# Editing a minibinder against a macro domain protein

The target was a macro domain-containing protein from Epsilonproteobacteria.

Target sequence: MGYKITVKQGNLLEEENATFIVNASNTRLILGSGVSMSFKRHCGHELQEEMGFKLDAIGEELRKGDIVATSSANAKNFRYALHVAIMDYNKGTKECNKYPALNDIEIALENIEPYLEWYAKEHTEPMKLVLPLLGCGTGGLDVCKVSNLYKSFLSRDVSFDCNVVIYGYSEKDYELIKSFMIPSS

Starting binder: MKKKFYKKFKKIVKKIKKKLKELGYDSRDYISLQTDETDDGVRIYLIPKRGPSEYPKEILEILE

Folding the sequences together gives this model.
């Protein structure tokens, strides 16, 4: 029982047989640039439509760390997308408040875990969660601090089994994540 | 996702938000909904956003 960690370099959307892939999104759930544009290309425009419908149905503004779950739209390699509001693009938000704090990443991880628990209760198949380095791109958070947070969070006991694949885009990020997650022996 | 389903989804969310407010909770801390499309239709799940799954009994009754 618990999390089993793998670290990879590259594009997390290429991970095969994934249950959940986490998208570093924003409070408006707009697929616009960088990694979010990759989601739009890989999953199709239907992903953006589903995100919009679900945000409208919620009827409230998202906060940093909040999650909206969707299907994978046209993608075949994973089942669900977990769209995490990392950047606060809500109207009226001051520039200094647009960016995540480390606590917002902790809240995001806390919000992800109930989806894993739900899936484990509903299914017997192996579960795979694919994570990027949340908040380390546009969000400006330090890779080492986020990696240490991931290490601390994923070392906790849980009632289910989950394979977690953490992606670093660059070789530098990959090596840093690996140094925190994979003990040398 | 069908338009009729999203209208039902939105209605369920409104009921839950109203009940949570009546009970003194901040609905933003408790509402996360997952959908799963099956051959028989679409299933709707209420997944708590934070902390232990501590739904008031009155909320669970709405989902049943």
């Amino acid at each position: 029982m618990g999390y089993k960690i793998t670290v990879k370099q590259g594009n997390l959307l290429e991970e095969e047989n994934a249950t959940f892939i986490v998208n570093a999104s924003n409070t408006r759930l707009i697929l616009g640039s960088g990694v979010s544009m990759s989601f739009k290309r890989h999953c199709g425009h239907e992903l953006q439509e589903e995100m919009g419908f679900k945000l409208d149905a919620i009827g409230e503004e998202l906060r940093k760390g909040d999650i909206v779950a969707t299907s994978s739209a046209n993608a075949k390699n994973f089942r669900y997308a977990l769209h995490v509001a990392i950047m606060d693009y809500n109207k009226g938000t001051k520039e200094c408040n647009k960016y995540p704090a480390l606590n917002d990443i902790e809240i995001a991880l806390e919000n992800i875990e109930p989806y894993l628990e739900w899936y484990a209760k509903e299914h017997t198949e192996p579960m795979k969660l694919v994570l990027p380095l949340l908040g380390c791109g546009t969000g400006g958070l330090d890779v080492c601090k986020v990696s240490n947070l991931y290490k601390s969070f994923l070392s906790r006991d849980v009632s289910f089994d989950c394979n977690v694949v953490i992606y670093g885009y660059s070789e530098k990020d990959y090596e840093l994540i690996k140094s925190f997650m994979i003990p040398s022996s | 996702m069908k338009k009729k389903f999203y209208k039902k989804f939105k209605k369920i969310v409104k009921k839950i938000k109203k009940k949570l407010k009546e009970l003194g909770y901040d609905s933003r801390d408790y509402i996360s909904l997952q959908t799963d499309e099956t051959d028989d239709g679409v299933r709707i799940y209420l997944i708590p956003k934070r902390g232990p799954s501590e739904y008031p009994k009155e909320i669970l009754e709405i989902l049943e």

All structures and outcomes here were computed, and none was measured in an experiment.

## 1. Arg50→Lys

Binder loop residue Arg50 rested against the target's Ile107, close to the like charge of its Arg63. The mutant was predicted to bind far better than the starting design and became the reference for subsequent edits.

Lys50 made no lasting contact, while binder residue Leu33 gained a backbone hydrogen bond to the target's Tyr115. Relief of repulsion from Arg63 may have let the binder settle differently.

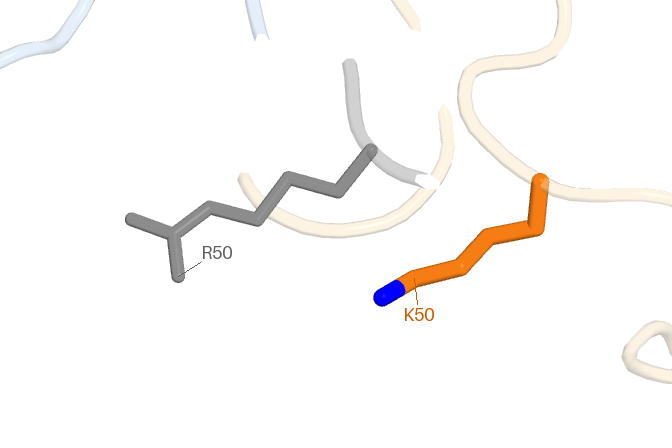
Arg50→Lys with the old binder overlaid on the new pose, old side chain gray and new orange; target residues, blue in close-ups, are too distant to appear. The close-ups each come from a single predicted structure, whose polar contacts are dashed; some don't hold up in repeat predictions, and the text doesn't count them.

## 2. Lys10→Pro

In the binder's first helix, Lys10 formed a salt bridge with the target's Asp56 and touched its Ala57. Predicted affinity fell sharply with proline.

No reliable bound arrangement emerged. Proline cannot donate a backbone hydrogen bond and probably disrupted the helix.

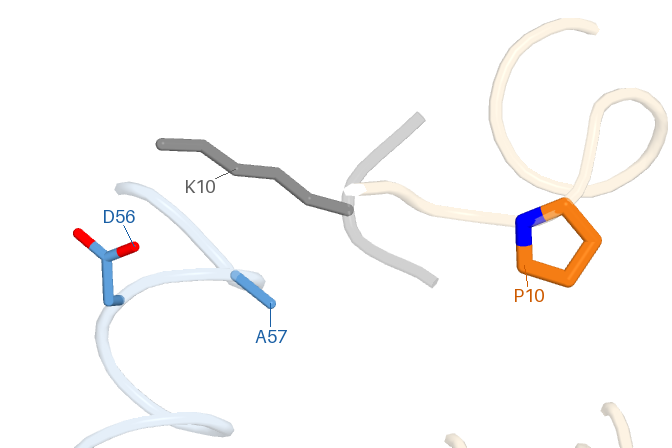
Lys10→Pro overlaid on the earlier pose, with target Asp56 and Ala57.

## 3. Leu33→Tyr

Leu33, on the binder's first strand, hydrogen-bonded to the target's Tyr115 through its backbone. Predicted binding was stronger with tyrosine, and this mutant became the reference.

The backbone bond persisted, and the binder's Met1 and Lys3 picked up contacts with the target helix bearing Glu50, Phe53 and Lys54. The new ring had no evident partner, so the benefit may have been indirect.

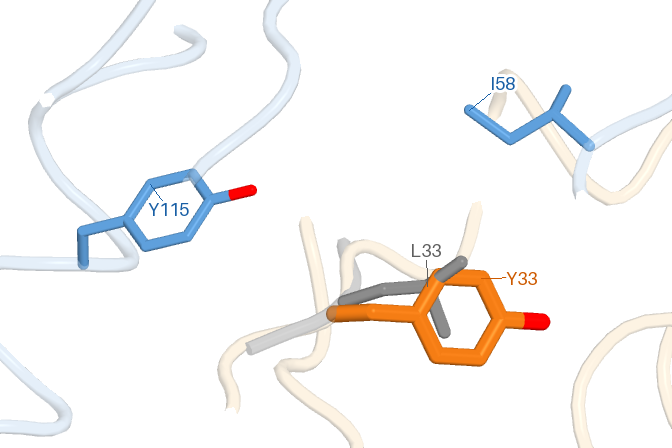
Leu33→Tyr, with target Ile58 and Tyr115.

## 4. Tyr6→Lys + Asp26→Asn + Gln34→Met + Asp36→Ile

The binder's helical Tyr6 touched target Phe53 and hydrogen-bonded to Asp56, while its loop residue Asp26 paired with target Arg63. On the first strand, Gln34 lay against the target's Tyr80 and Trp118, and Asp36 bonded to its Arg79 and Tyr80. This mutant was predicted to bind far worse.

The complex could not be modelled with confidence. Losing the acidic partners of both arginines is a plausible cause, though no edit was isolated.

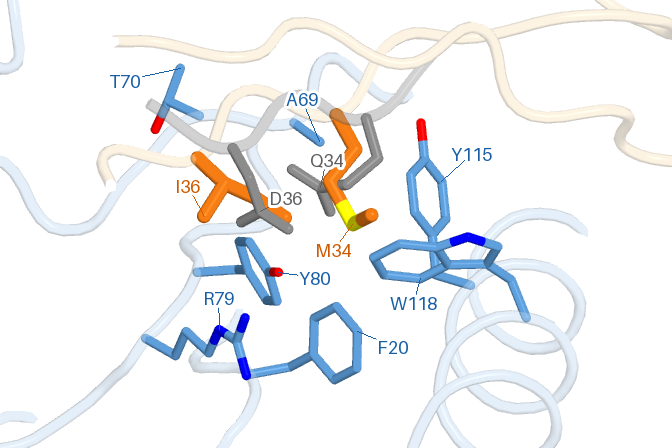
Gln34→Met + Asp36→Ile overlaid on the earlier pose, with target residues including Arg79, Tyr80, Tyr115 and Trp118.

## 5. Lys49→Asp

Binder loop residue Lys49 hydrogen-bonded to the target's Asn111 and sat near its Arg63. Reversing the charge made predicted binding much weaker.

Asp49 found no stable partner, and some contacts at the binder's N-terminus disappeared. Aspartate was probably too short to reach Asn111, and any attraction to Arg63 did not compensate.

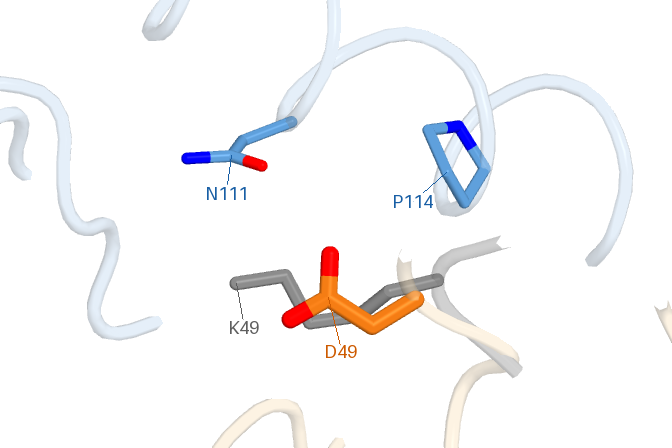
Lys49→Asp, with target Asn111 and Pro114.

## 6. Ile47→Val

From the binder's second strand, Ile47 packed against the target's Pro114, Tyr115 and Trp118. Predicted affinity decreased with valine.

Val47 touched the same residues, although the binder's Met1 and Lys3 lost contacts. Being one carbon smaller, valine probably filled this hydrophobic patch less completely.

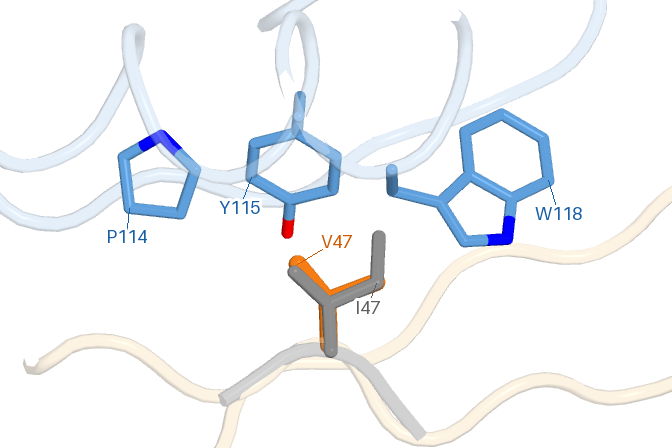
Ile47→Val, with target Pro114, Tyr115 and Trp118.

## 7. Phe9→Trp + Lys10→Gly + Asp26→Met + Ile47→Phe

On the binder's helix, Phe9 contacted target Lys54 and Ala57, and Lys10 contacted Asp56 and Ala57. Binder Asp26 paired with the target's Arg63, and Ile47 covered its Pro114 patch. Together, the edits greatly weakened predicted binding.

The binder had no convincing placement. Larger rings may have crowded the interface, glycine may have loosened the helix, and methionine could not keep the salt bridge; their effects cannot be separated.

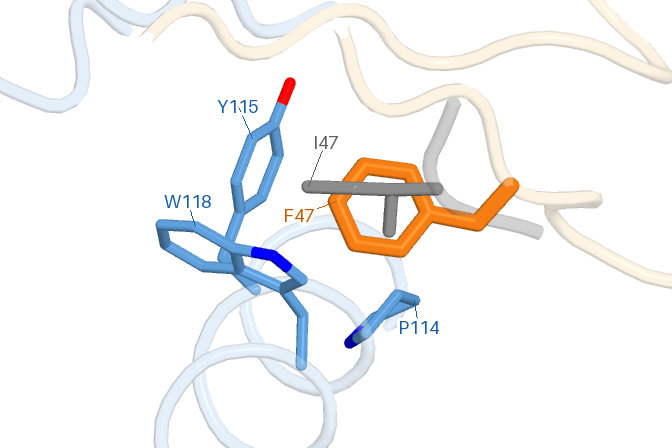
Ile47→Phe, with target Pro114, Tyr115 and Trp118.

## 8. Lys2→Ile + Tyr6→Phe + Asp29→Ile + Tyr33→Arg

Near the binder's N-terminus, Lys2 had no regular partner, while Tyr6 met the target's Phe53 and Asp56. Binder loop residue Asp29 formed a salt bridge with target Arg63, and Tyr33 made the backbone bond to Tyr115. The combination was predicted to bind much worse.

Its pose was too uncertain to interpret. Removing an acid beside Arg63 and adding a positive charge at binder position 33 are both possible causes.

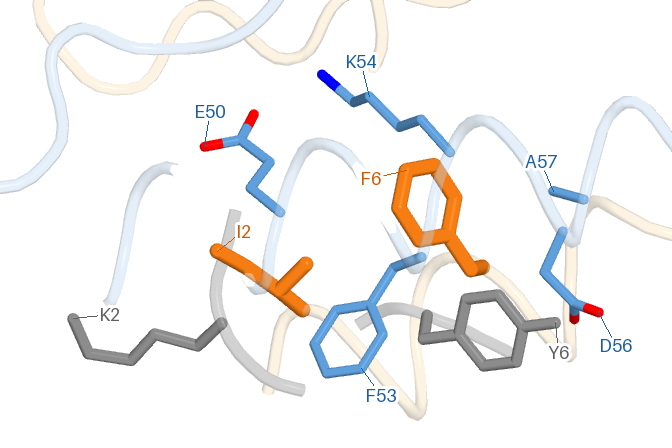
Tyr6→Phe + Lys2→Ile overlaid on the earlier pose, with target Glu50, Phe53, Lys54, Asp56 and Ala57.

## 9. Lys10→Ser

The reference's helical Lys10 still paired with the target's Asp56 and touched its Ala57. Serine left predicted affinity essentially unchanged, and the edit was not kept.

Ser10 only grazed Ala57. The salt bridge thus appeared dispensable, which suggests that proline's cost came from its effect on the backbone.

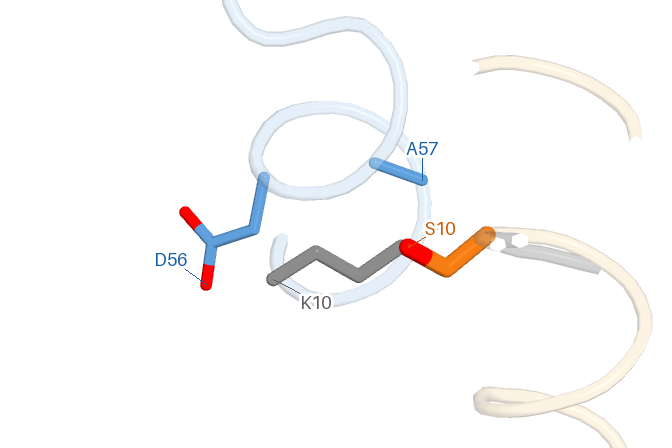
Lys10→Ser, with target Asp56 and Ala57.

## 10. Tyr6→Lys + Gln34→Met + Asp36→Val + Pro48→Asn

Binder Tyr6 contacted the target's Phe53 and Asp56. On the binder's strands, Gln34 met target Tyr80 and Trp118, Asp36 held Arg79 and Tyr80, and Pro48 brushed Pro114. The mutant was predicted to bind about as well as the reference, which stayed in place.

Lys6 still touched target Phe53, Met34 added Tyr115, Val36 lay against Trp118, and Asn48 remained peripheral. Hydrophobic packing may have offset the lost polar bonds. Mutant 4 shared the first two edits, so they were not invariably harmful.

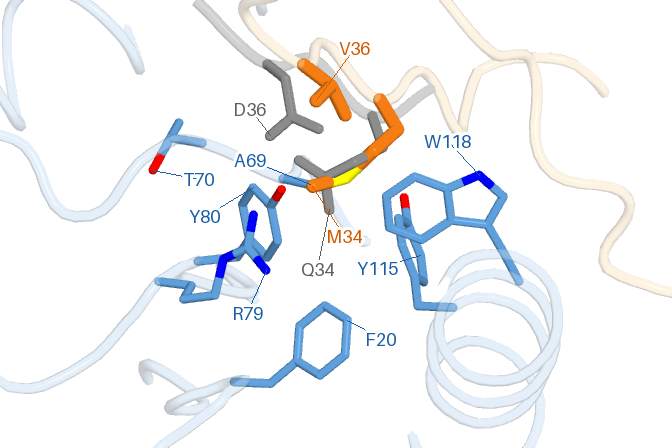
Gln34→Met + Asp36→Val, with target residues including Arg79, Tyr80, Tyr115 and Trp118.

## 11. Arg28→Tyr

Binder loop residue Arg28 lay along the target's Glu60 and Arg63 and hydrogen-bonded to the backbone of its Glu61. With tyrosine, predicted affinity decreased steeply.

Tyr28 touched Arg63 and hydrogen-bonded to target Asp66, but no longer engaged Glu60 or Glu61. Arginine's reach and positive charge probably suited that acidic stretch better, despite the neighbouring Arg63.

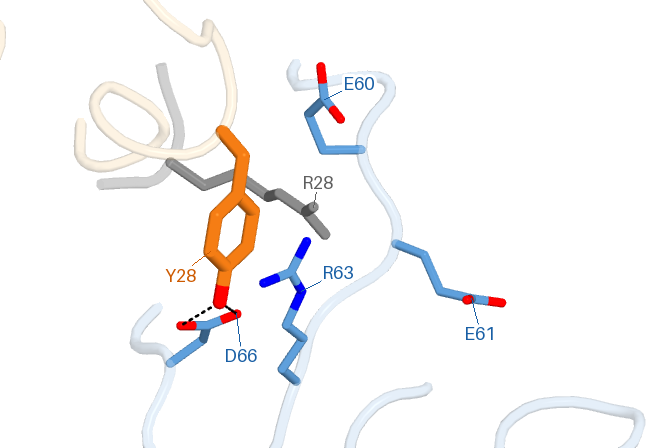
Arg28→Tyr, with target Glu60, Glu61, Arg63 and Asp66.

## 12. Lys3→Phe

Lys3, at the start of the binder's helix, leaned on the target's Phe53. Predicted binding was about the same with phenylalanine, and the reference was retained.

Phe3 made no persistent contact, and the binder's Met1 lost its hold on target Glu50 and Lys54. These N-terminal contacts seemed to contribute little.

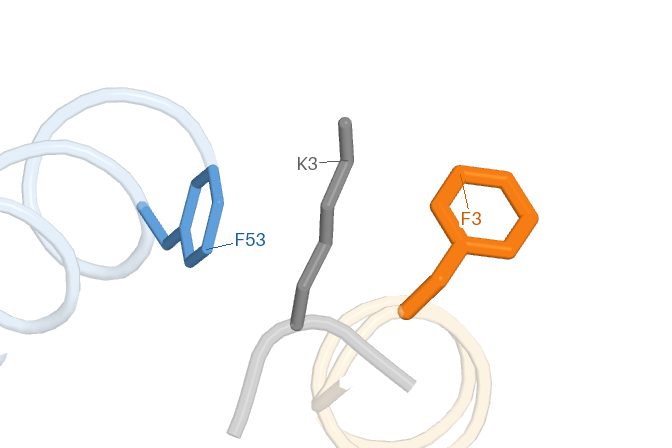
Lys3→Phe, with target Phe53.

## 13. Met1→Val

The binder's Met1 touched the target's Glu50 and Lys54, with a backbone hydrogen bond to Glu50. Valine made no appreciable difference to predicted affinity and was not carried forward.

Val1 kept only the packing against Glu50, again suggesting a tolerant terminus.

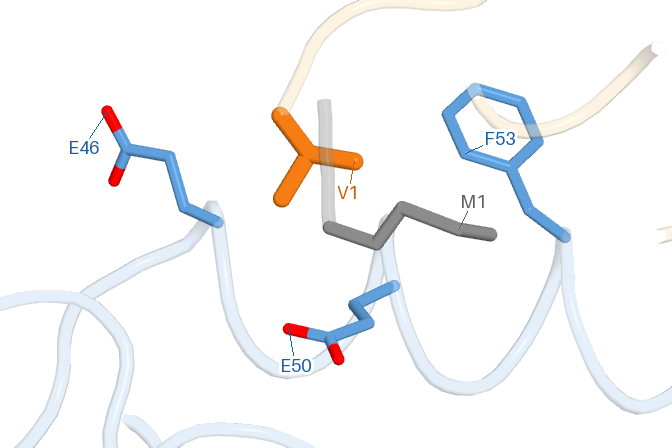
Met1→Val with the old binder overlaid on the new pose, beside target Glu46, Glu50 and Phe53.

## 14. Phe5→His + Tyr6→Lys + Lys10→Arg + Tyr33→Glu

In the binder's helix, Phe5 had no consistent partner, Tyr6 contacted target Phe53 and Asp56, and Lys10 contacted Asp56 and Ala57. On the first strand, Tyr33 made the backbone bond to target Tyr115. This mutant was predicted to bind better and became the reference.

His5 stayed clear of the target. Lys6 and Arg10 both packed against its Phe53, as did binder Met1 and Phe9, while Glu33 lightly touched target Ile58, Ala69 and Tyr115. Closer packing around Phe53 may have helped, but no single edit can be credited.

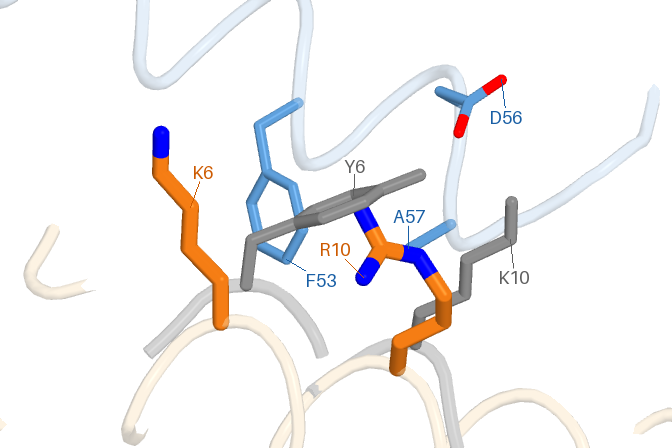
Lys10→Arg + Tyr6→Lys, with target Phe53, Asp56 and Ala57.

## 15. Ile47→Leu

Ile47 still sat on the binder's second strand against target Pro114, Tyr115 and Trp118. Its isomer leucine gave weaker predicted binding.

Leu47 reached the same patch, but contacts shifted elsewhere, and binder Lys49 lost its bond to target Asn111. Taken with the valine result, this suggests that both the size and branching of isoleucine mattered.

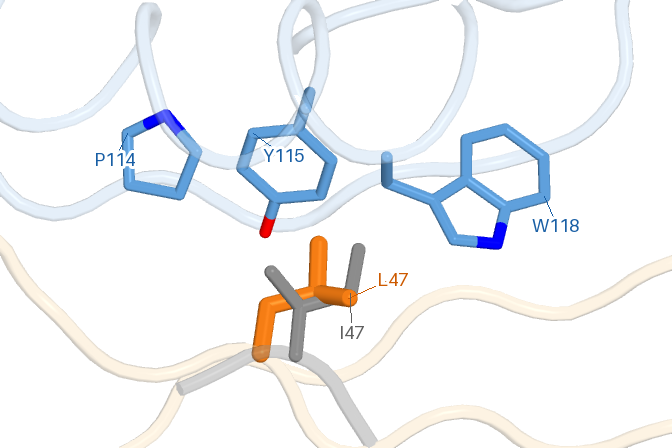
Ile47→Leu, with target Pro114, Tyr115 and Trp118.

## 16. Arg28→Leu

In this reference, binder Arg28 formed a salt bridge with the target's Glu60, besides bonding to the Glu61 backbone and lying against Arg63. The leucine mutant was predicted to bind far worse.

Leu28 touched only Arg63. Like tyrosine, it abandoned Glu60 and Glu61, supporting the inference that those polar contacts anchored the loop.

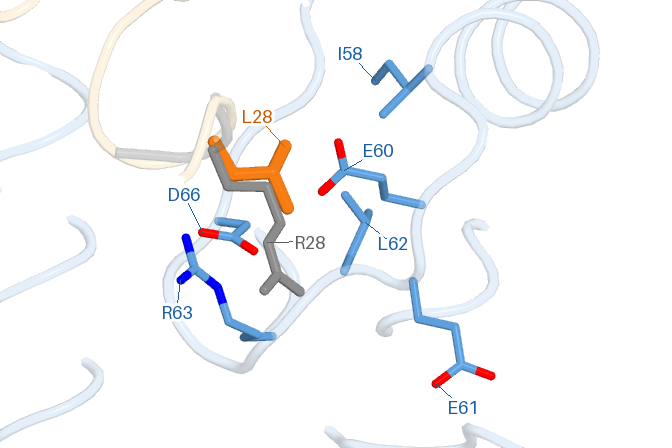
Arg28→Leu, with target residues including Glu60, Glu61 and Arg63.

## 17. Lys14→Phe

Lys14, in the binder's helix, only skimmed the target's Ala57. Predicted affinity held roughly level with phenylalanine, so the reference stood.

Phe14 formed no sustained contact, probably because the position lay at the interface's edge.

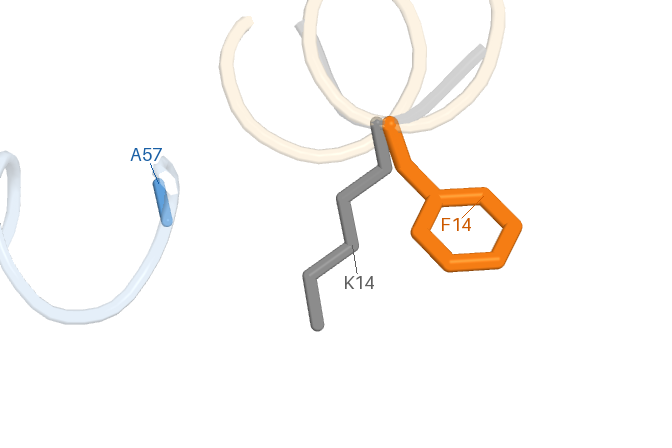
Lys14→Phe, with target Ala57.

## 18. Glu33→Lys

Glu33, on the binder's first strand, lay in light contact with the target's Ile58, Ala69 and Tyr115. Predicted binding became much weaker with lysine.

No dependable pose was found. Leucine, tyrosine and glutamate had all been accommodated here, whereas arginine appeared in mutant 8, which also had a much lower predicted affinity. Positive charge may therefore be unwelcome, although the light contacts do not explain why.

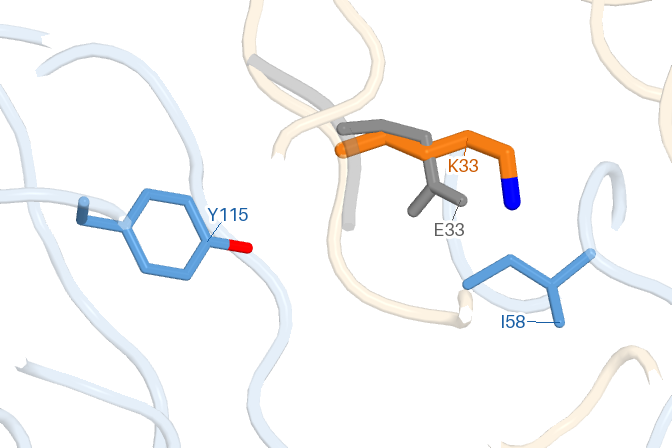
Glu33→Lys, with target Ile58 and Tyr115.

## The resulting design

Mutant 14 was the best overall, predicted to bind far better than the start and modelled with a confident interface. It carried Phe5→His + Tyr6→Lys + Lys10→Arg + Leu33→Glu + Arg50→Lys.

Final binder: MKKKHKKKFRKIVKKIKKKLKELGYDSRDYISEQTDETDDGVRIYLIPKKGPSEYPKEILEILE

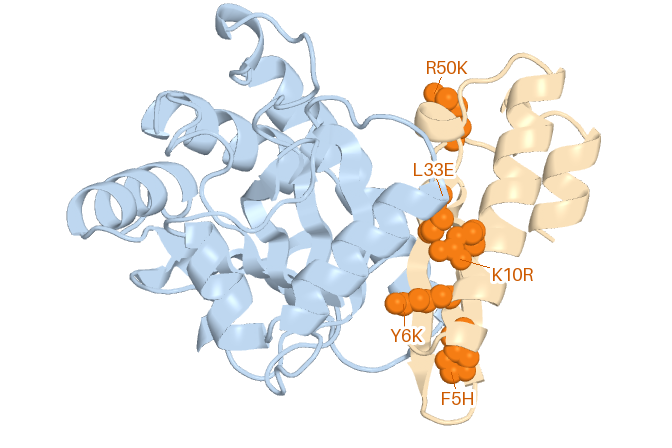
The final complex, with the target pale blue, the binder pale orange and side chains that differ from the start as orange spheres.

## What the target wants

The predictions favored isoleucine at binder position 47, over valine or leucine, against the target's Pro114, Tyr115 and Trp118. Nearby, they favored lysine over aspartate at binder position 49, reaching target Asn111, and lysine over arginine at position 50.

At the target's Glu60–Arg63 loop, they favored binder Arg28 for its bonds to Glu60 and Glu61. Binder Asp26 and Asp29 paired with Arg63 and seem worth keeping, though they were changed only alongside other edits. Binder Gln34 and Asp36 engaged the target's Arg79, Tyr80 and Trp118, where hydrophobic replacements were tolerated in one combination.

Against the target's Phe53 and Ala57, the predictions favored an intact helix, with binder Phe9 flanked by long side chains at positions 6 and 10; a salt bridge to Asp56 appeared optional. Binder positions 1, 3 and 14 tolerated the edits tried. The predictions argued against proline at binder position 10, tyrosine or leucine at 28, and positive charge at 33.